Mutations in a nanobody designed against a bacterial KH domain-containing protein

The target, a bacterial KH domain-containing protein, has the sequence: MESETNLDLTGDIRSLIEPLVSKPEAVLIRRMDKPEHLGRKEQNYLILCEKDDLGKLIGRHGVISDSLRTILNVSVKNMRKKVHLRFESFEEFNGSK

The starting nanobody, numbered sequentially rather than by an antibody scheme, is: EVQLQASGGGLVQPGGSLRLSCAASGIVDSISYMSWYRQAPGKQREVVATINTYGETVYQDSVEGRFTISRDMAKNTVYLQMNSLKPEDTAVYFCNAVTTRYGTKHYWGQGTQVTVSS

Modelled complex:
């Protein structure tokens, strides 16, 4: 059994994010890694939220988003994993025009 | 203004399937994206799946691989195909459409009940 293939931080990410946003019901977190790549070092997550909440998750000068990345990466240090978080609004997800 | 009519809910056994439909009418050309939300008893409403104008989709991890959102552009209808249903999927499902041209506005359909139980 390979514990690294069962790593799923979606719940942890949600618990960190929900207190920071005004519309937690509209937060969608998705693991972006393909199933065959789940054993790799890099773990990629997409966080979608309402446009008005995006700024809260990033913070001034990126301080909130950097703190979230730091907390998560400390939690997986002994597993030799690195967590990447990508934040988008639903409007950005709809397209960039 | 956009009106949404959701349908297709019902009672199903674990492992079963249902297909929800959401027909949009009114000023539908202004719709930027559509989503399905659900609200289980005693819980907050949560987004389950979303689809944009390019057909790109994102799913809540708990339904990834089991649910499929799709759209029929000619009928202005979005669908949620729900396979391998679990008791945890029991909820009222709501269709949501968003317009963004003149500020972000959300439109909601009536909920449709999905019950998964033996």
């Amino acid at each position: 059994m390979e514990s690294e293939t069962n790593l799923d931080l979606t719940g942890d990410i949600r618990s960190l994010i929900e207190p920071l946003v005004s519309k937690p019901e509209a937060v969608l977190i998705r693991r972006m890694d393909k199933p065959e790549h789940l054993g790799r070092k890099e773990q990629n997550y997409l966080i979608l939220c309402e446009k008005d909440d995006l700024g809260k998750l990033i913070g001034r000068h990126g301080v909130i988003s950097d703190s979230l990345r730091t907390i998560l990466n400390v939690s997986v240090k002994n597993m030799r994993k690195k967590v990447h978080l990508r934040f988008e609004s639903f409007e950005e997800f709809n397209g960039s025009k | 203004e956009v009106q949404l009519q959701a349908s297709g809910g019902g009672l199903v056994q674990p492992g079963g399937s249902l297909r929800l439909s959401c027909a949009a009418s009114g000023i539908v050309d202004s719709i930027s994206y559509m989503s399905w939300y659900r609200q289980a008893p005693g819980k907050q409403r949560e987004v389950v799946a979303t689809i944009n104008t390019y057909g790109e989709t994102v799913y809540q991890d708990s339904v990834e691989g089991r649910f499929t959102i799709s759209r029929d552009m000619a009928k202005n209808t979005v669908y949620l195909q729900m396979n391998s249903l679990k008791p945890e999927d029991t909820a009222v499902y709501f269709c949501n459409a968003v317009t963004t041209r003149y500020g972000t506005k959300h439109y909601w359909g009536q909920g449709t009940q999905v019950t998964v139980s033996s």

All structures are models of the target–binder complex, and all binding outcomes are predicted from them rather than measured.

The first candidate combines Y33S in CDR1 with Y59R in CDR2, and predicted binding is essentially unchanged. Binder Y33 rests against target F90 and N94, whereas serine hydrogen-bonds to the F90 backbone, a polar contact that may offset the lost ring. Position 59 only grazes the target with either side chain. The starting design remains the template, the best design so far and the basis for the next mutations.

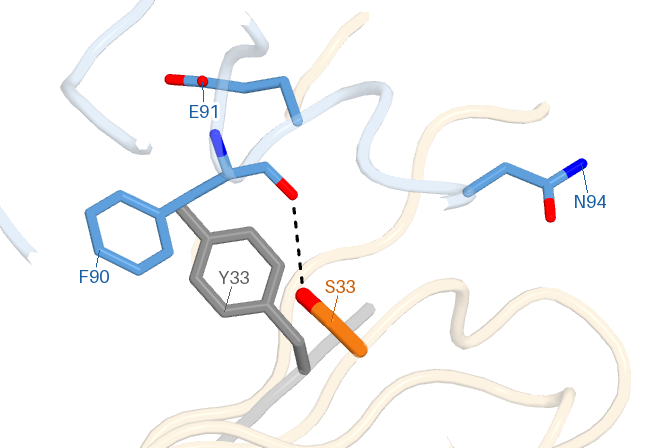
Y33S beside target F90, E91 and N94, with the old side chain gray, the new one orange and target residues blue. The close-ups each come from a single predicted structure, whose polar contacts are dashed; the description keeps to bonds found in a majority of the models.

With S32I, Y33L and E56D, predicted binding is weaker. In the template, the S32 backbone hydrogen-bonds to target N94, Y33 lies against target F90 and N94, and E56 touches target F93. The candidate cannot be placed reliably on the target, so the fate of these contacts is unknown, and the template stays.

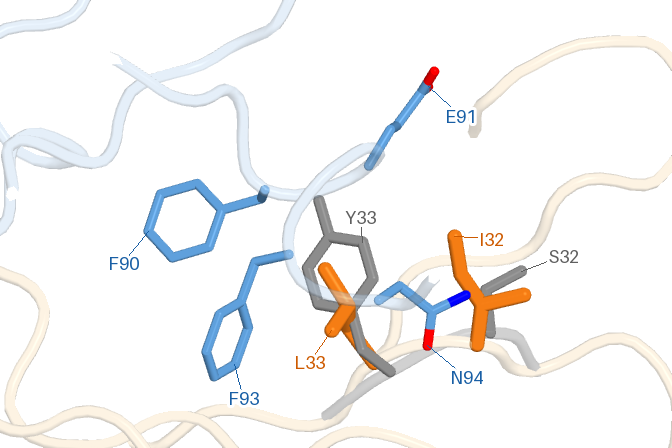
Y33L and S32I laid onto the template's pose, near target F90, E91, F93 and N94.

N52K, T57V and H106K give a poorer predicted binder. Template N52 hydrogen-bonds to the backbone of target F93, H106 in CDR3 hydrogen-bonds to target E50, and T57 is peripheral. A long lysine might not reproduce the geometry of either bond, but the candidate's placement is too uncertain to tell. It is set aside.

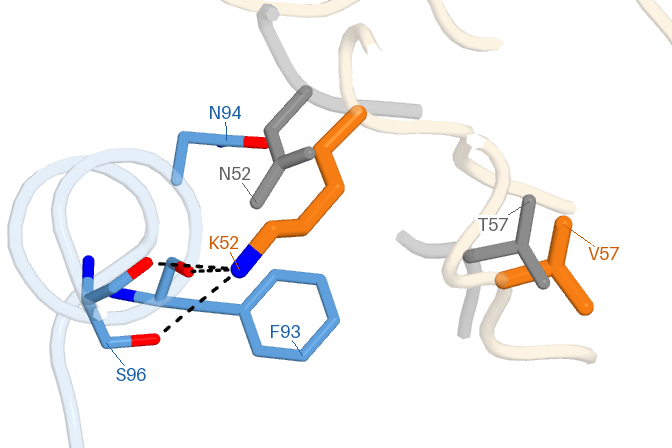
N52K and T57V with target F93, N94 and S96.

The combination of T53N, Y54F and R101P is computed to be unfavorable and is not kept. Binder T53 meets target N94 through its backbone, Y54 leans on the same residue, and R101 has no lasting contact. Proline could reshape CDR3 even from there, although no dependable complex emerges to show it.

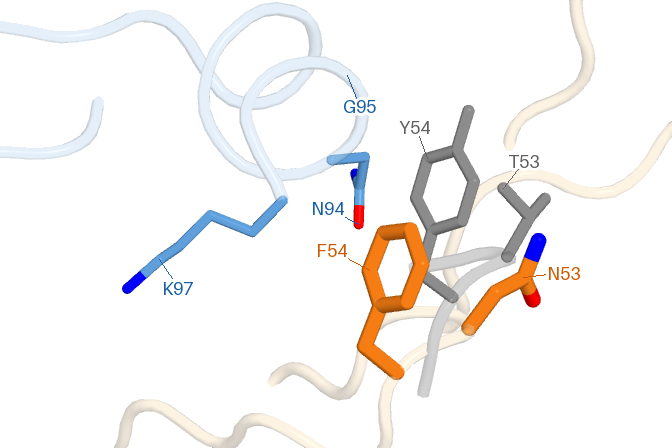
Y54F and T53N with target N94, G95 and K97.

Predicted binding is weaker with N52Q and H106E, and the template is retained. Glutamine lengthens the amide that hydrogen-bonds to the target F93 backbone, while glutamate puts an acid where histidine bonded to target E50. Repulsion is plausible, but the binding mode is unresolved.

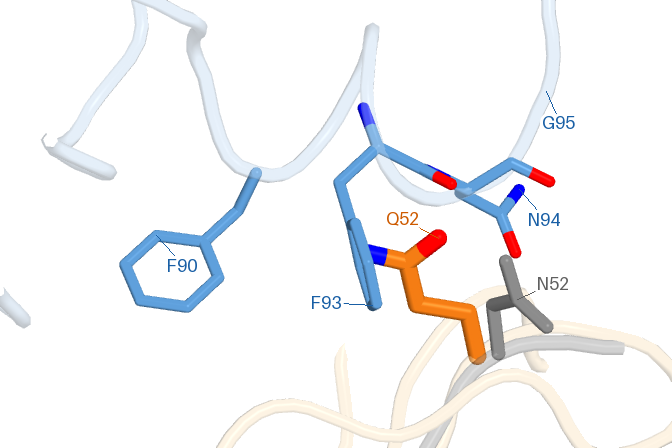
N52Q laid onto the template's pose, near target F90, F93, N94 and G95.

The candidate carrying V58I, Y102E and H106Y is a better predicted binder and becomes the template. Isoleucine keeps valine's neighbors, target L28, R30, L48 and F93, and its extra carbon may fill this largely nonpolar patch more completely. Y106 lies against target E50 in place of the histidine's hydrogen bond, and position 102 stays out of contact. In the binder framework, D61 gains a salt bridge to target R30 and Q44 reaches target P24, while binder N52 and E56 lose their packing against target F93. No single mutation can be credited.

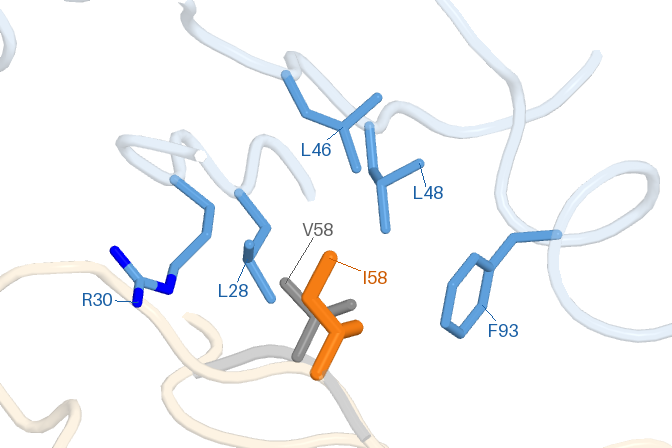
V58I among target L28, R30, L46, L48 and F93.

D29S and Y59N together make predicted binding much stronger, and both are carried forward. Position 29 in CDR1 has no persistent contact before or after, and N59, like the tyrosine, merely brushes target L28 and R30. The gains lie in the framework, where Q44 hydrogen-bonds to target E18 and V47 meets target F90. The binder may be seated better, but the mutated residues' own contacts do not explain the size of the effect.

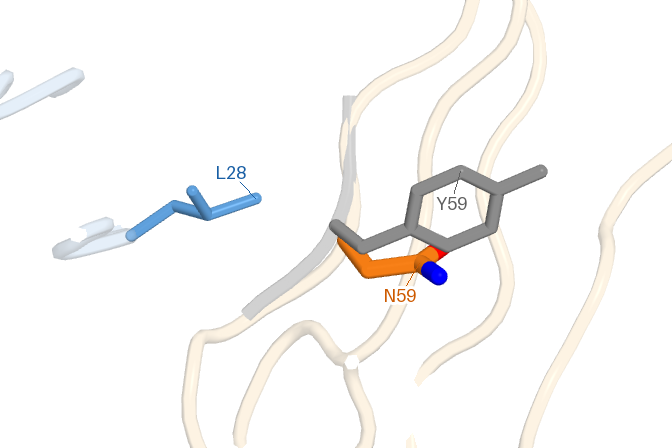
Y59N next to target L28.

Y33K with Y54D is computed to be strongly unfavorable. K33 keeps contact with target F90, gives up N94 and forms a salt bridge with target E50, while D54 pairs with target K97. Meanwhile, binder Q44 loses its hydrogen bond to target E18 and binder T100 leaves target E91. Exposed salt bridges compete with water, and these may not repay the losses. The template is unchanged.

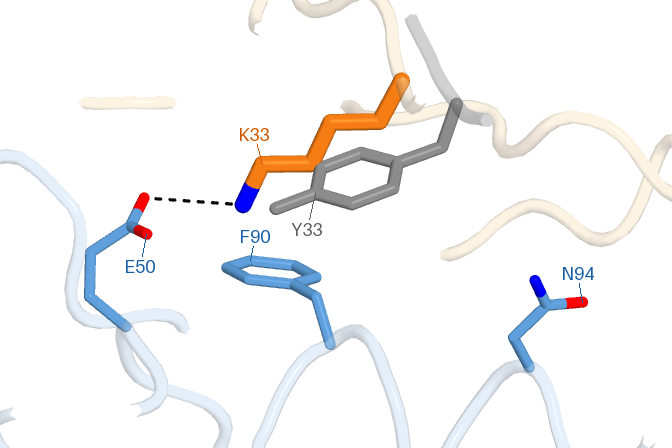
Y33K with target E50, F90 and N94.

S32R and Y54W yield a poorer predicted binder, which is dropped. S32 no longer holds a contact in this template, and arginine only skims target N94 and G95. Tryptophan trades the tyrosine's faint contact with N94 for packing against G95. This loop of the target probably offers little burial for such large side chains.

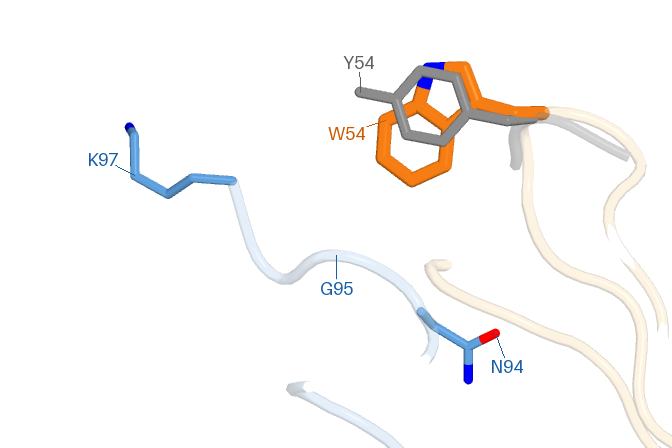
Y54W with target N94, G95 and K97.

For S32T and N59T, predicted binding is much weaker. T32 newly touches target F90, whereas T59 loses the asparagine's light contact with target L28 and R30. Hydrogen bonds appear from binder T53 to target N94 and from binder T104 to target E50, but binder V47 separates from F90 and binder Y33 from N94. The mixed changes give no clear cause, and the template stands.

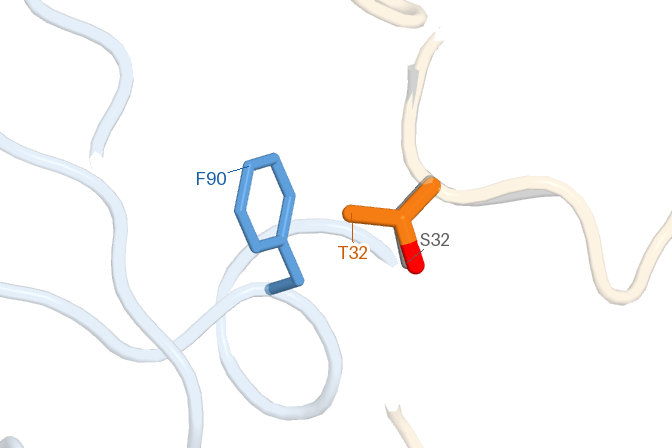
S32T near target F90, with the template laid onto the candidate's pose.

S32A, N52G and N59R produce a much poorer predicted binder and are not adopted. A32 remains out of contact, and G52 replaces side-chain packing against target N94 with a backbone hydrogen bond. R59 brings a positive charge close to target R30, and the adjacent binder Q60 loses its hydrogen bonds to target R14 and the backbone of V27 and I29. Repulsion may unsettle this segment, although Y59R showed no such clash or net penalty in the first candidate.

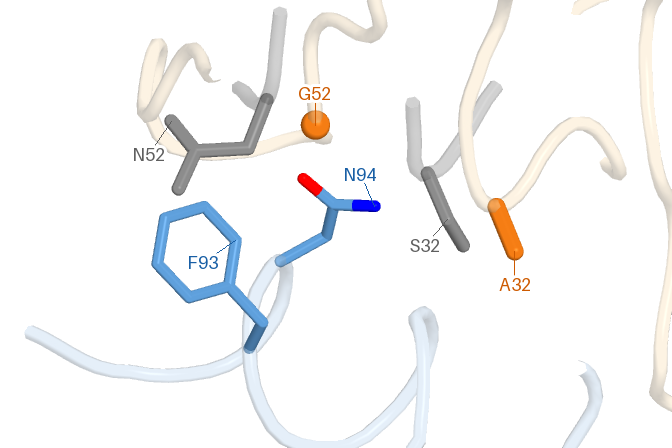
N52G and S32A with target F93 and N94.

The pair T53R and Y106F is computed to be highly unfavorable. Position 53 makes no sustained contact with either side chain. The nanobody is modeled in a different orientation, with F106 against target L20, I64 and S67 instead of E50. Without its hydroxyl the ring may prefer nonpolar surroundings, though the arginine could also contribute. The template is kept.

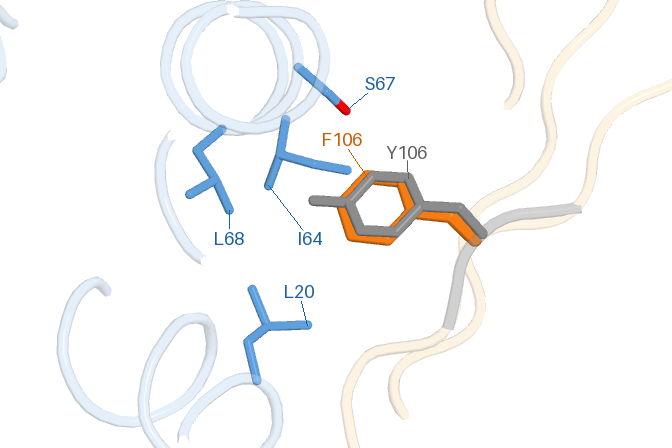
Y106F near target L20, I64, S67 and L68, with the template laid onto the candidate's pose.

With Y33R and T57E, predicted binding is stronger, and this candidate becomes the template. R33 gives up target N94 but still lies against F90, and it forms salt bridges with both E50 and E91. Its broad guanidinium group can span these acids, whereas lysine reached only E50. E57, like threonine, scarcely meets target F93. Binder Y106 gains contact with target K23 as binder V47 loses F90. The contacts point to the arginine, but it is not tested alone.

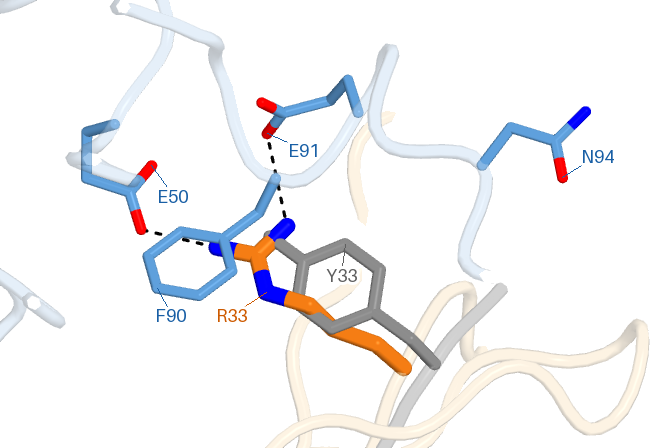
Y33R with target E50, F90, E91 and N94.

Predicted binding is far weaker with R33K and I58D. Lysine keeps the charge but lacks the guanidinium that links target E50 and E91. Aspartate introduces a charge where isoleucine sits among target L28, L48 and F93, a likely cost even with target R30 nearby. No reliable complex is obtained to separate these explanations, and neither mutation is kept.

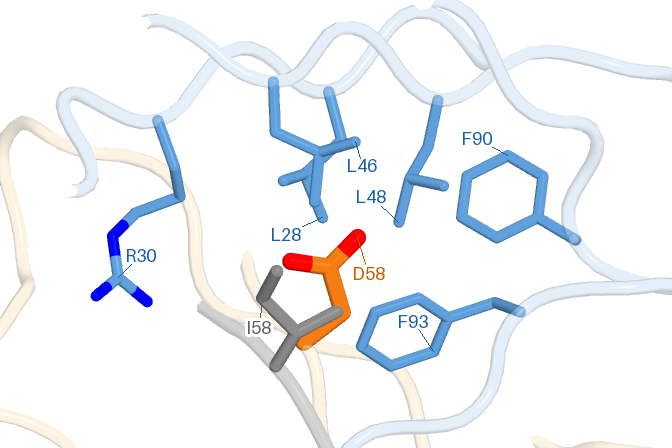
I58D laid onto the template's pose, among target L28, R30, L46, L48, F90 and F93.

N59Y, T99S and Y106H make a much poorer predicted binder, leaving the template in place. Y59 touches target L28 and R30 as lightly as asparagine, and position 99 stays clear of the target. Template Y106 now hydrogen-bonds to target E50 and lies against both E50 and K23, but histidine keeps only the hydrogen bond. Binder I58 and E64 also lose packing against target R30, and binder D61 against target T10, suggesting a looser fit in both regions.

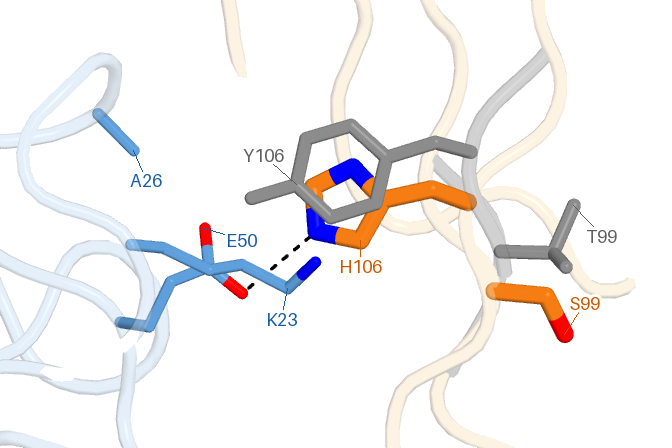
Y106H and T99S with target K23, A26 and E50.

Combining T50G, N59I and Y106F is computed to be very unfavorable. Glycine removes the binder side chain that rests on target F90, isoleucine replaces a lightly contacting amide, and phenylalanine lacks the hydroxyl to bond with target E50. Any of these could matter, since the candidate settles into no trustworthy position. It is discarded.

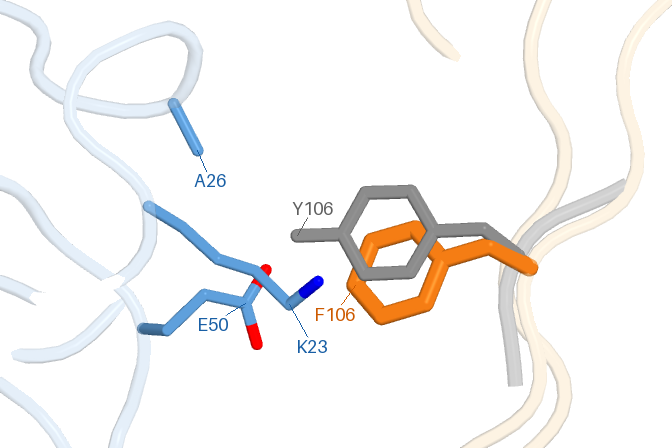
Y106F laid onto the template's pose, near target K23, A26 and E50.

N52W, I58V and Y106L leave predicted binding much weaker, and the template holds. Tryptophan adds bulk where asparagine just reaches target F93, valine shortens the side chain in the patch around target L28 and L48, and leucine cannot hydrogen-bond to target E50. The modeled arrangement is uncertain, so these costs are inferred from the template.

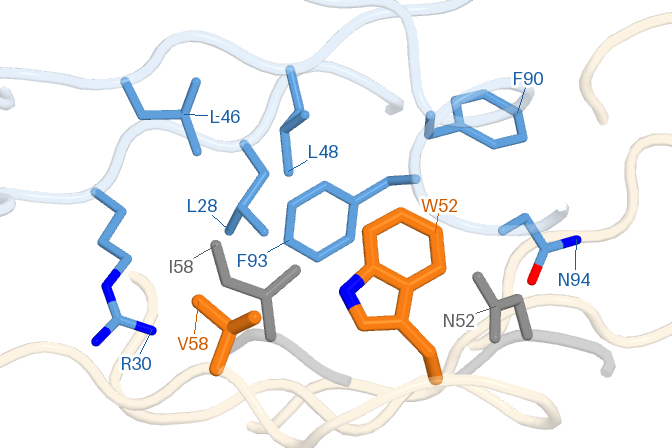
I58V and N52W with target L28, R30, L46, L48, F90, F93 and N94.

The candidate with R33T and T100S is a far poorer predicted binder. T33 touches target F90 and hydrogen-bonds to its backbone, but the salt bridges to target E50 and E91 are gone, and S100 loses the threonine's contact with E91. Binder N52 regains target F93, while binder Q44, R45 and Q60 lose contacts with target P24, E25 and R14, respectively. Releasing the acidic pair may loosen the wider interface. The mutations are not kept.

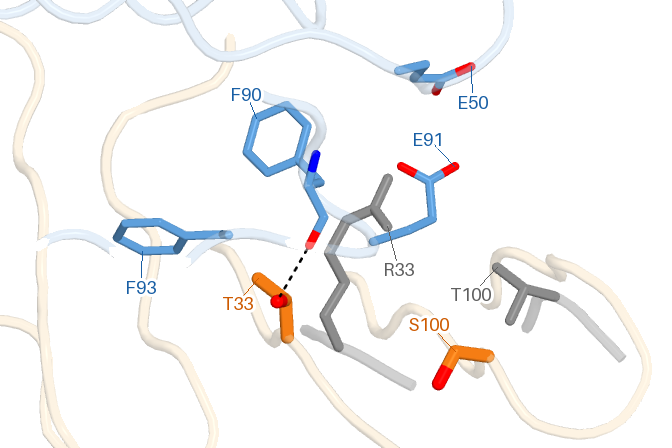
R33T and T100S with target E50, F90, E91 and F93.

The best design overall carries D29S, Y33R, T57E, V58I, Y59N, Y102E and H106Y. It has a confidently modeled interface and much stronger predicted binding than the start. Its sequence is: EVQLQASGGGLVQPGGSLRLSCAASGIVSSISRMSWYRQAPGKQREVVATINTYGEEINQDSVEGRFTISRDMAKNTVYLQMNSLKPEDTAVYFCNAVTTREGTKYYWGQGTQVTVSS

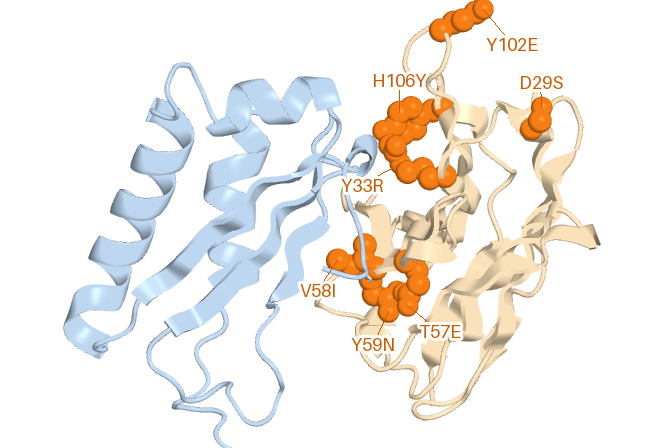
The whole final complex, with the target pale blue, the binder pale orange and side chains that differ from the start as orange spheres.

For this target, the predictions favor arginine at binder position 33, bridging target E50 and E91 while lying against F90. They favor tyrosine at 106, with its ring against target K23 and E50 and a hydrogen bond to E50, and isoleucine at 58, in the patch formed by target L28, R30, L48 and F93. Threonines at binder positions 50 and 100 add packing against target F90 and E91. Asparagine is preferred at 59, although its contacts do not show why.

The binder framework carries much of the remaining interface, and the predictions favor leaving it undisturbed. Binder Q44 hydrogen-bonds to target E18, R45 pairs with target E25, and V47 and D61 make backbone hydrogen bonds with target E25 and I29. Binder Q60 bonds to target R14 and the backbone of V27 and I29, while the acidic binder D61 and E64 pair with target R30.

Because every candidate changes several residues, the cautions apply to combinations. Predicted binding falls in those that replace R33, I58, N59 or Y106, even conservatively, in those that alter N52, and in those that put bulkier side chains at binder positions 32 and 54 beside the target loop around N94. New salt bridges or hydrogen bonds are not favored when established contacts are lost along with them.